User: The target is a TerD family protein from Nocardia.

Target sequence: MSVPLLDGDGAPLDCVEWALGWDSLESALGVEVDPGVAVANRFDVNLAALMFSGEQLVDVVFHEHLMSADGAVRHTGDNLTGEGVGANEHILVDLSRISDAVTSIFFTATSYTAMPFTEIPNSYCRVTDPTTLLDIARYTLTGSSDTAFVVGKLTRTPVEWVFAGIGVGAPATHVAEMVPYLAPYLP

Starting minibinder: MSSAEYYEAMKAMSTEELEEIYEELVEIFEEDEEDGELSEEDRYKLIILILDAQLILMNREKEAKQ

A model of the two together, with the target as the first chain:
Amino acid sequence: MSVPLLDGDGAPLDCVEWALGWDSLESALGVEVDPGVAVANRFDVNLAALMFSGEQLVDVVFHEHLMSADGAVRHTGDNLTGEGVGANEHILVDLSRISDAVTSIFFTATSYTAMPFTEIPNSYCRVTDPTTLLDIARYTLTGSSDTAFVVGKLTRTPVEWVFAGIGVGAPATHVAEMVPYLAPYLP
Amino acid sequence: MSSAEYYEAMKAMSTEELEEIYEELVEIFEEDEEDGELSEEDRYKLIILILDAQLILMNREKEAKQ
């Protein structure tokens, strides 16, 4: 089910943000640990955006490639705003700058160490209007026995960008493995 | 060779040739996971090649089933 990305006045949103969050080891255990131990044992979950022109991949934005060629899609990492988002990884999408050739953008989450989401406490993905910080959508990942998730997609229509949640698990651990799980949702 | 040139070269391969290339690309990726010898740029290009090969193979399978 696809919904238009509109603000409270019915105008198209300029930006949307995808945020991936989970609890740290310290929070999950309820105790403070040495900083070196906390870093060594952190969960390694990665958020990615895959940009398509029809069925053809044209760009990938993730922790190893931080900005799309058109400049519209940007991985901002752990840059928490201090306004309570609480997420560990972020991708900001400037809908007004996306190249005309791009018809859809998929968003995925992968657990790099192959730890399933059932073992990553309080993991979630949020889709937000970054100007209000209100959720457009929220997906709980913690209940999934999979190591990856196809979260959702943005699709260009003749009038506006629309959002559709997908919410399907997959056995991948890196974005390089995700195409088979996106294919059912390509036009 | 540019990304577009690699993509067109893979599209010109037979399915059997492309499957062999795909398996080789995955092996190179898995080796780089262990030793980290590829530059950041070369690693990204490898990831794009793997994704493109997957797409071409899957599109060929869809057409064969029609």

All structures and binding outcomes here are computed predictions, not measurements.

What does I47V/N59D do in the binder?

Advisor: Predicted affinity increases, and this candidate becomes the parent. On binder helix 3, I47 lies against target F62, H174 and A176, whereas the smaller valine keeps only A176. Binder N59 grazes target E55, and aspartate puts a like charge there, while binder K62 loses its salt bridge to E55. Binder Y44 gains contact with target V60, but the contacts hardly explain the improvement, and neither substitution can be credited alone.

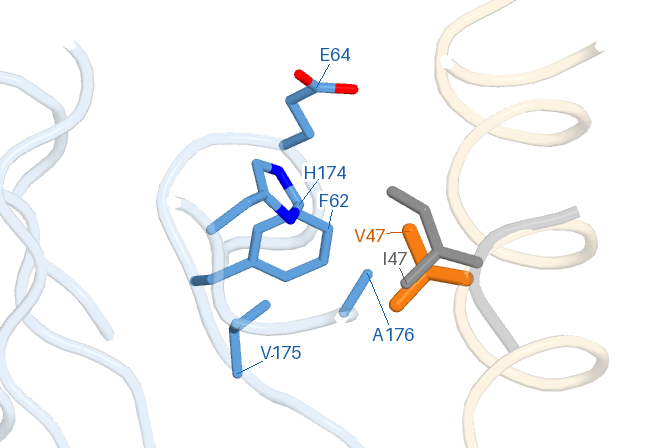
I47V beside target F62, H174 and A176, with the old side chain gray, the new one orange and target residues blue. Dashes in these pictures mark polar contacts in a single prediction; the text follows the consensus of the predictions, so the two can differ.

User: How does E33R fare?

Advisor: It ranks better and is carried forward. On binder helix 2, E33 touches and hydrogen-bonds to target Y112. Arginine rests against target Y112 and T173, hydrogen-bonds to their backbones and the T173 side chain, and forms a salt bridge with E177. Its reach, hydrogen-bond donors and positive charge probably suit this site, outweighing a new like-charge approach between binder E30 and target E177.

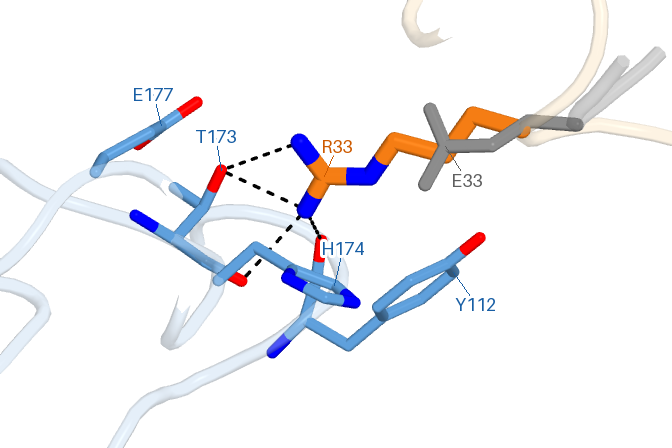
E33R with target Y112, T173, H174 and E177.

User: What about R33Q?

Advisor: Predicted affinity decreases, so the parent keeps R33. Glutamine hydrogen-bonds to target Y112 but gives up the contacts with T173 and the salt bridge to E177. Binder Q54 also loses its hydrogen bond to the backbone of target A176. A shorter, neutral side chain seems unable to tie this patch together as arginine does.

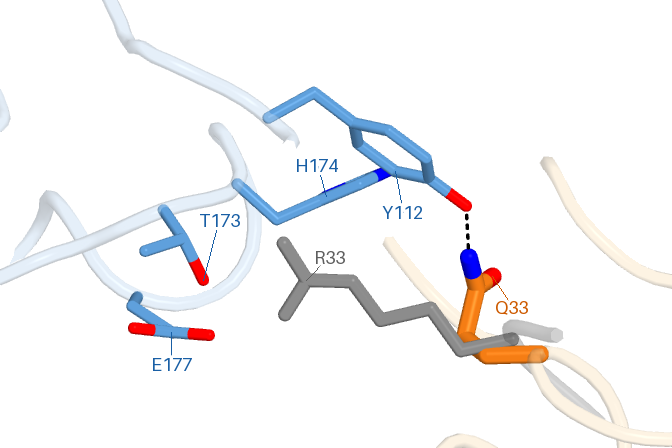
R33Q near target Y112, T173, H174 and E177.

User: And R33M?

Advisor: This candidate ranks far worse and is dropped. Methionine still leans on target Y112, but all of arginine's hydrogen bonds and its salt bridge vanish, and binder E40 comes near the like charge of target E64. Taken with glutamine, this suggests that polar bonding matters at position 33 and that a long, flexible side chain is not enough.

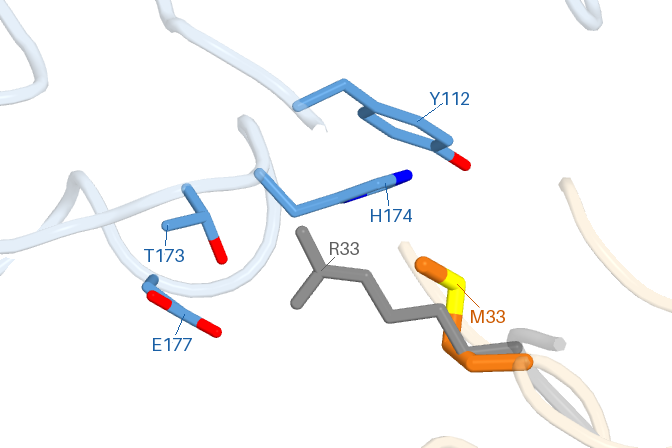
R33M alongside target Y112, T173, H174 and E177.

User: What happens with Y44D/Q54I/D59K?

Advisor: Predicted affinity decreases sharply, and the parent stands. In the parent's helix 3, Y44 hydrogen-bonds to target D59 and lies against V60 and H65. Binder Q54 bonds to the backbone of target A176 and touches V179, while the binder's own D59 sits near target E55. The candidate cannot be placed reliably, so its contacts are unknown. Trading an aromatic ring for a negative charge beside target D59 is a plausible cause, but the substitutions are not separated.

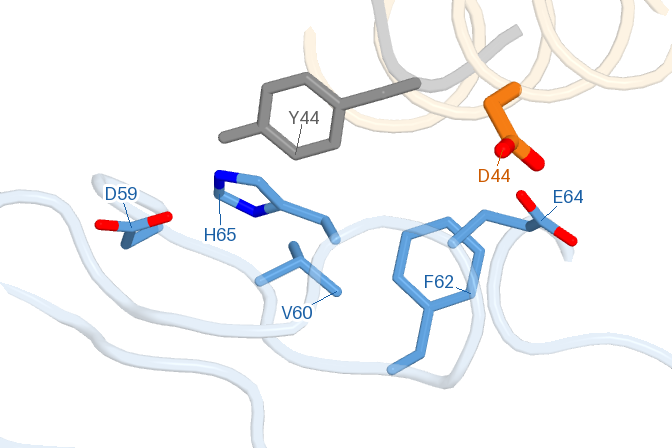
Y44D with target D59, V60, F62 and H65.

User: How does R43A compare?

Advisor: It ranks better and becomes the parent. On binder helix 3, R43 forms a salt bridge with target E64, which alanine only brushes. Binder V47 picks up contact with target F62, and binder D32 comes near the like charge of E64. Removing bulk may help the helix settle, though the contacts give no clear explanation.

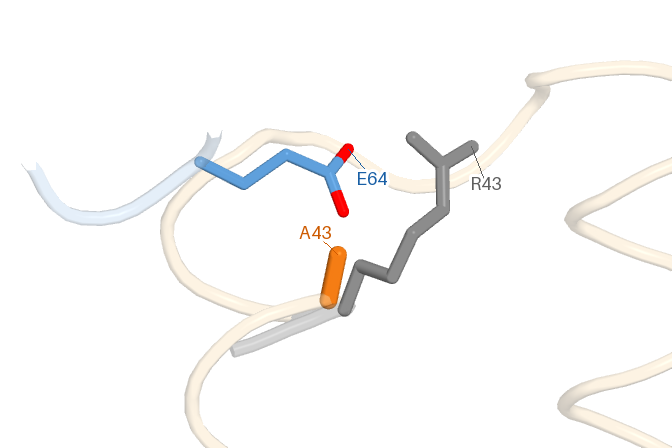
R43A next to target E64.

User: What does Y7F/E40R do?

Advisor: Predicted affinity decreases, and neither substitution is kept. On binder helix 1, phenylalanine touches target Q56 as tyrosine does. On helix 3, arginine turns the marginal contact of E40 with target E64 into close packing and a salt bridge, while binder L51 loses target L50. The charge pair looks favorable, so the lost hydrophobic contact may matter more, but this candidate cannot show which substitution is responsible.

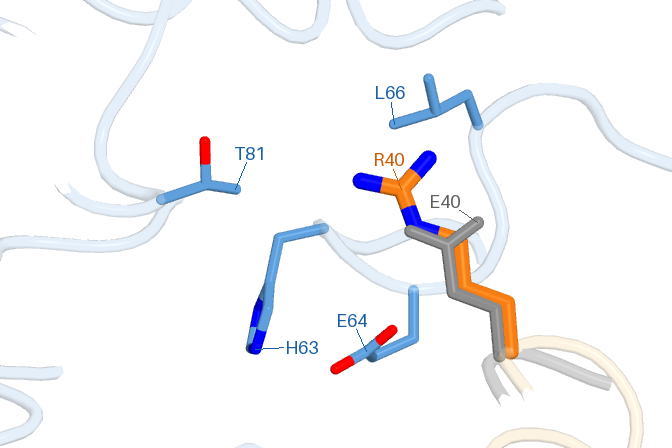
E40R with target H63, E64, L66 and T81.

User: And F29L/D32H/M58R?

Advisor: Predicted affinity increases, making this the new parent. On binder helix 2, leucine keeps the contact of F29 with target H174 but loses A176. Binder H32 touches and hydrogen-bonds to target E64, where aspartate presents a like charge. On helix 3, position 58 shifts from target V179 and P180 to A183, and binder E40 and A43 now both lie against target E64. Relief of repulsion at E64 is a reasonable explanation, although the gain belongs to the substitutions jointly.

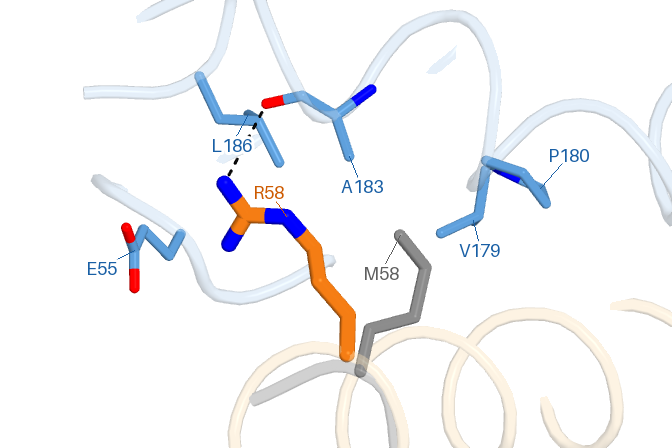
M58R among target V179, P180 and A183.

User: What does Y7F/E40R do on this parent?

Advisor: It ranks far worse and is discarded. The binder adopts a different pose, and position 7 loses its faint contact with target Q56. Whereas binder E40 lies against target E64, R40 forms salt bridges with target D7 and D14, touches A11 and hydrogen-bonds to the P12 backbone. These contacts on another acidic patch apparently do not make up for the original arrangement.

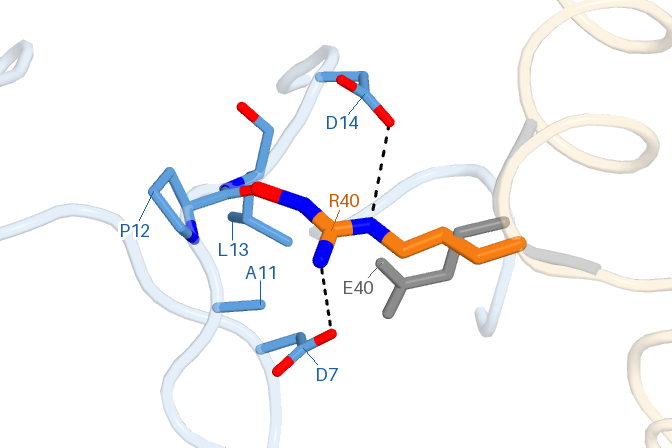
E40R near target D7, A11, P12 and D14, with the old binder laid onto the new pose.

User: How about S3A/E40R?

Advisor: Predicted affinity decreases steeply, leaving the parent in place. The pose changes again, with binder R40 leaving target E64 for D7, A11, P12 and D14. On binder helix 1, S3 has no stable contact and alanine just grazes target R97. As the substitution shared by both displaced candidates, E40R is the likely cause.

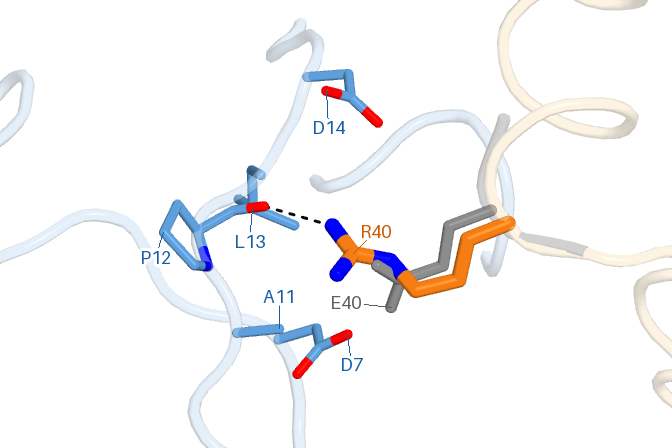
E40R with target D7, A11, P12 and D14, the old binder superimposed on the new pose.

User: What comes of I48L/K62R?

Advisor: The ranking is about the same, so the parent is retained. On binder helix 3, leucine covers target V60 as isoleucine does, and arginine preserves the lysine's salt bridge to target E55. Both substitutions conserve the chemistry, which probably explains the tolerance.

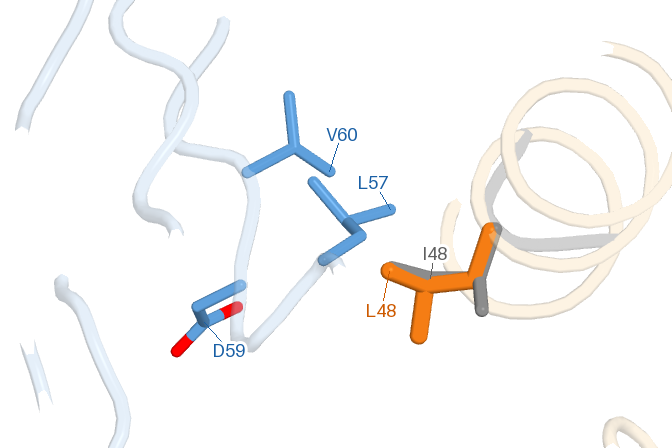
I48L beside target L57, D59 and V60.

User: And Y7F/G36K/K62R?

Advisor: Predicted affinity is essentially unchanged, and none of these is adopted. Binder position 7 loses its slight contact with target Q56, and R62 maintains the salt bridge to target E55. In a binder loop, G36 has no lasting contact, and lysine only skims target H63 and Y112, apparently too lightly to matter.

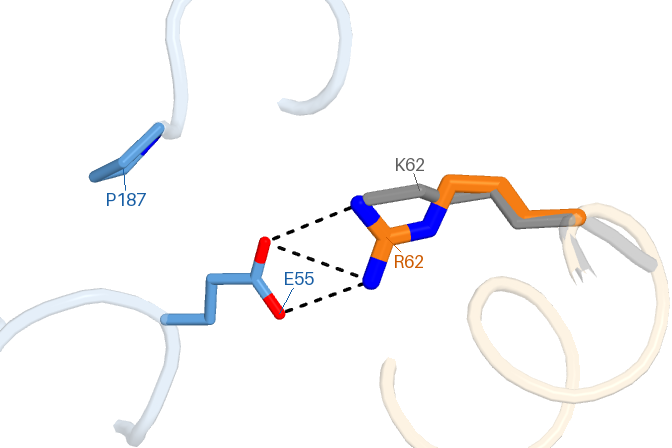
K62R with target E55 and P187.

User: What does Y7F do alone?

Advisor: It ranks about level with the parent, which stays. Either ring at binder position 7 makes only glancing contact with target Q56, so the hydroxyl seems dispensable. This also argues against Y7F as the source of the large loss with Y7F/E40R.

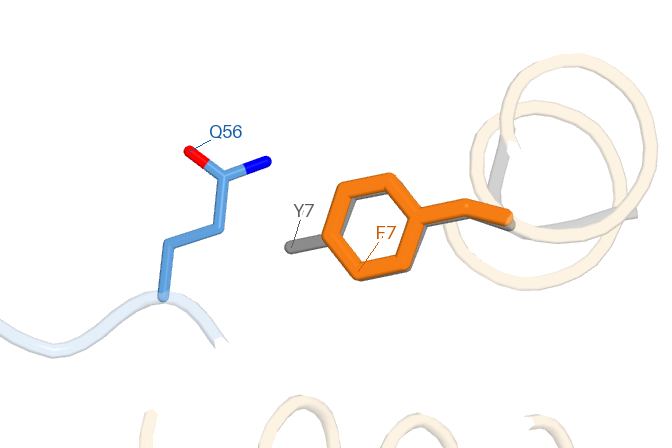
Y7F next to target Q56.

User: And E40R alone?

Advisor: Predicted affinity decreases greatly, so E40 stays. The parent's glutamate lies against target E64, but with arginine no dependable pose emerges. This substitution is therefore enough for a large loss on this parent, although charge pairing would seem to favor it. Arginine may disturb the arrangement of binder H32 and its neighbors around target E64, but the contacts do not establish why.

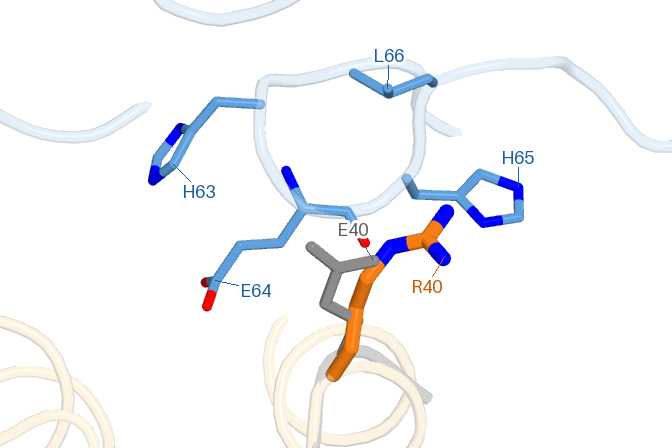
E40R near target H63, E64, H65 and L66, with the candidate laid onto the parent's pose.

User: How does S3A/Y7F/E40R fare?

Advisor: It ranks far below the parent and is set aside. Binder A3 and F7 make no stable target contact. The pose shifts, and binder R40 again trades target E64 for salt bridges to D7 and D14, contact with A11 and a hydrogen bond to the P12 backbone. The helix 1 substitutions do not rescue E40R.

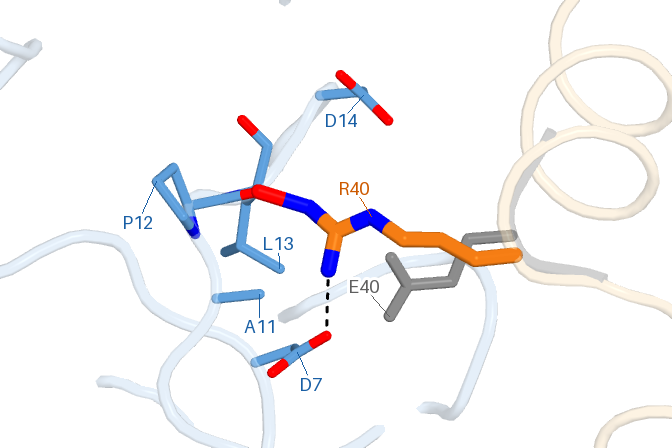
E40R beside target D7, A11, P12 and D14, with the old binder overlaid on the new pose.

User: What about Q54A?

Advisor: Predicted affinity holds about steady, and the parent keeps Q54. In this parent, the helix 3 glutamine touches target V179 without its earlier hydrogen bond to the A176 backbone. Alanine also reaches V179, so the amide appears to add little.

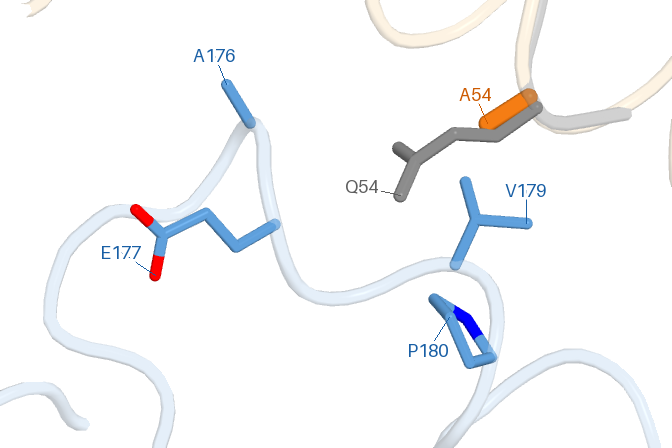
Q54A with target A176, E177, V179 and P180.

User: What does R58F do?

Advisor: The candidate ranks far worse and is not kept. On binder helix 3, phenylalanine retains arginine's contact with target A183 and adds P184. Binder Q54 gains target P180, while binder E40 loses target E64. The contacts do not readily explain so large a loss, though a rigid ring may suit this spot less than a flexible side chain.

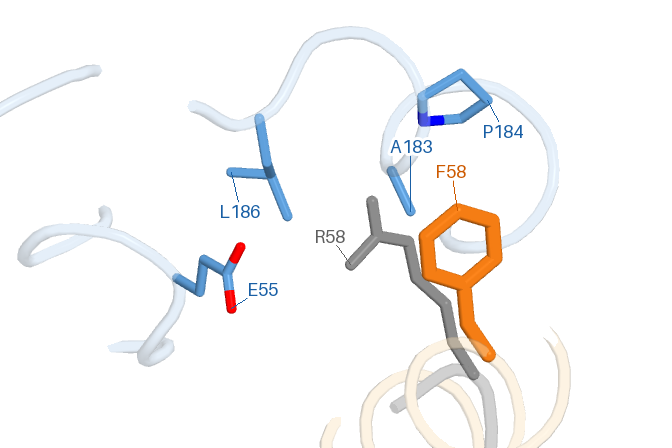
R58F near target E55, A183, P184 and L186.

User: And S3A alone?

Advisor: The ranking barely moves, and the parent remains. Neither serine nor alanine at this position near the start of binder helix 1 has a lasting target contact, consistent with E40R driving the losses when the two are combined.

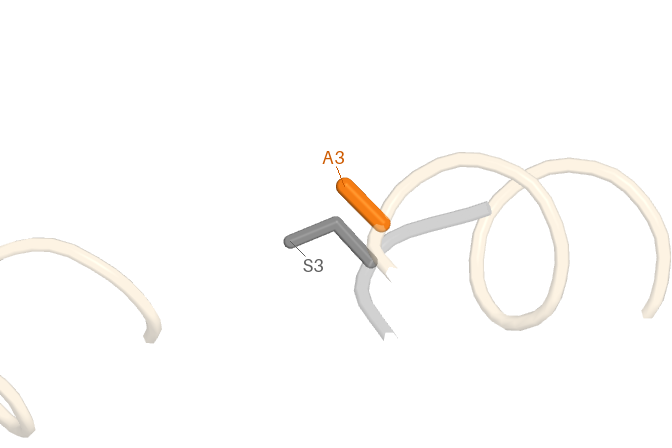
S3A, with no target residue close enough to be drawn.

User: Which design is best overall?

Advisor: The candidate carrying F29L/D32H/E33R/R43A/I47V/M58R/N59D ranks far better than the starting design, and its interface is predicted with confidence.

Its sequence is: MSSAEYYEAMKAMSTEELEEIYEELVEILEEHREDGELSEEDAYKLVILILDAQLILRDREKEAKQ

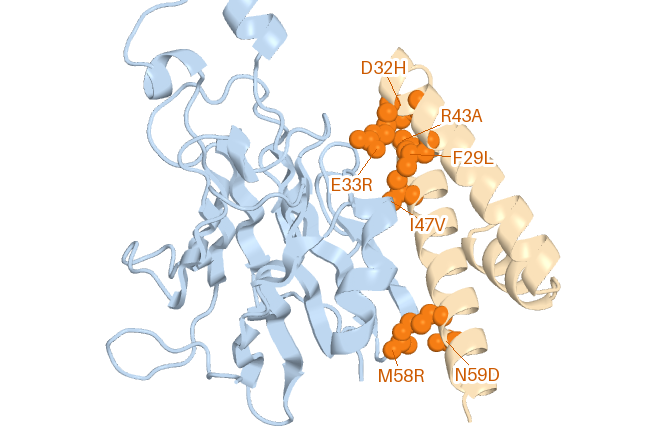
The final complex, with the target pale blue, the binder pale orange and side chains that differ from the start as orange spheres.

User: What does this target want from a binder?

Advisor: The predictions favor a hydrophobic face on helix 3 bordered by polar contacts. Binder L51 sits among target L50, L57, V60, A176 and V179, flanked by binder V47 on target F62 and A176, binder I48 on target V60, and binder L55 on target F52 and V179. Binder Y44 adds an aromatic ring and a hydrogen bond to target D59. The case for Y44, L51 and L55 rests mainly on modelled contacts, since none is substituted alone.

The clearest preference is arginine at binder position 33, linking target Y112, T173 and E177. Around target E64, the predictions favor binder alanine over arginine at 43 and glutamate over arginine at 40. Binder L29, H32 and R58 are supported as a group, as are V47 and D59. Binder positions 3, 7 and 54 tolerate the single substitutions tried, while leucine at 48 and arginine at 62, opposite target E55, are accepted together.

In the binder, the predictions argue against glutamine or methionine at 33, arginine at 40, phenylalanine at 58 and the combination Y44D/Q54I/D59K. They also caution against adding a positive charge merely because an acidic target residue is near: arginine improves the ranking beside target E177, but ranks worse at both positions tried beside target E64.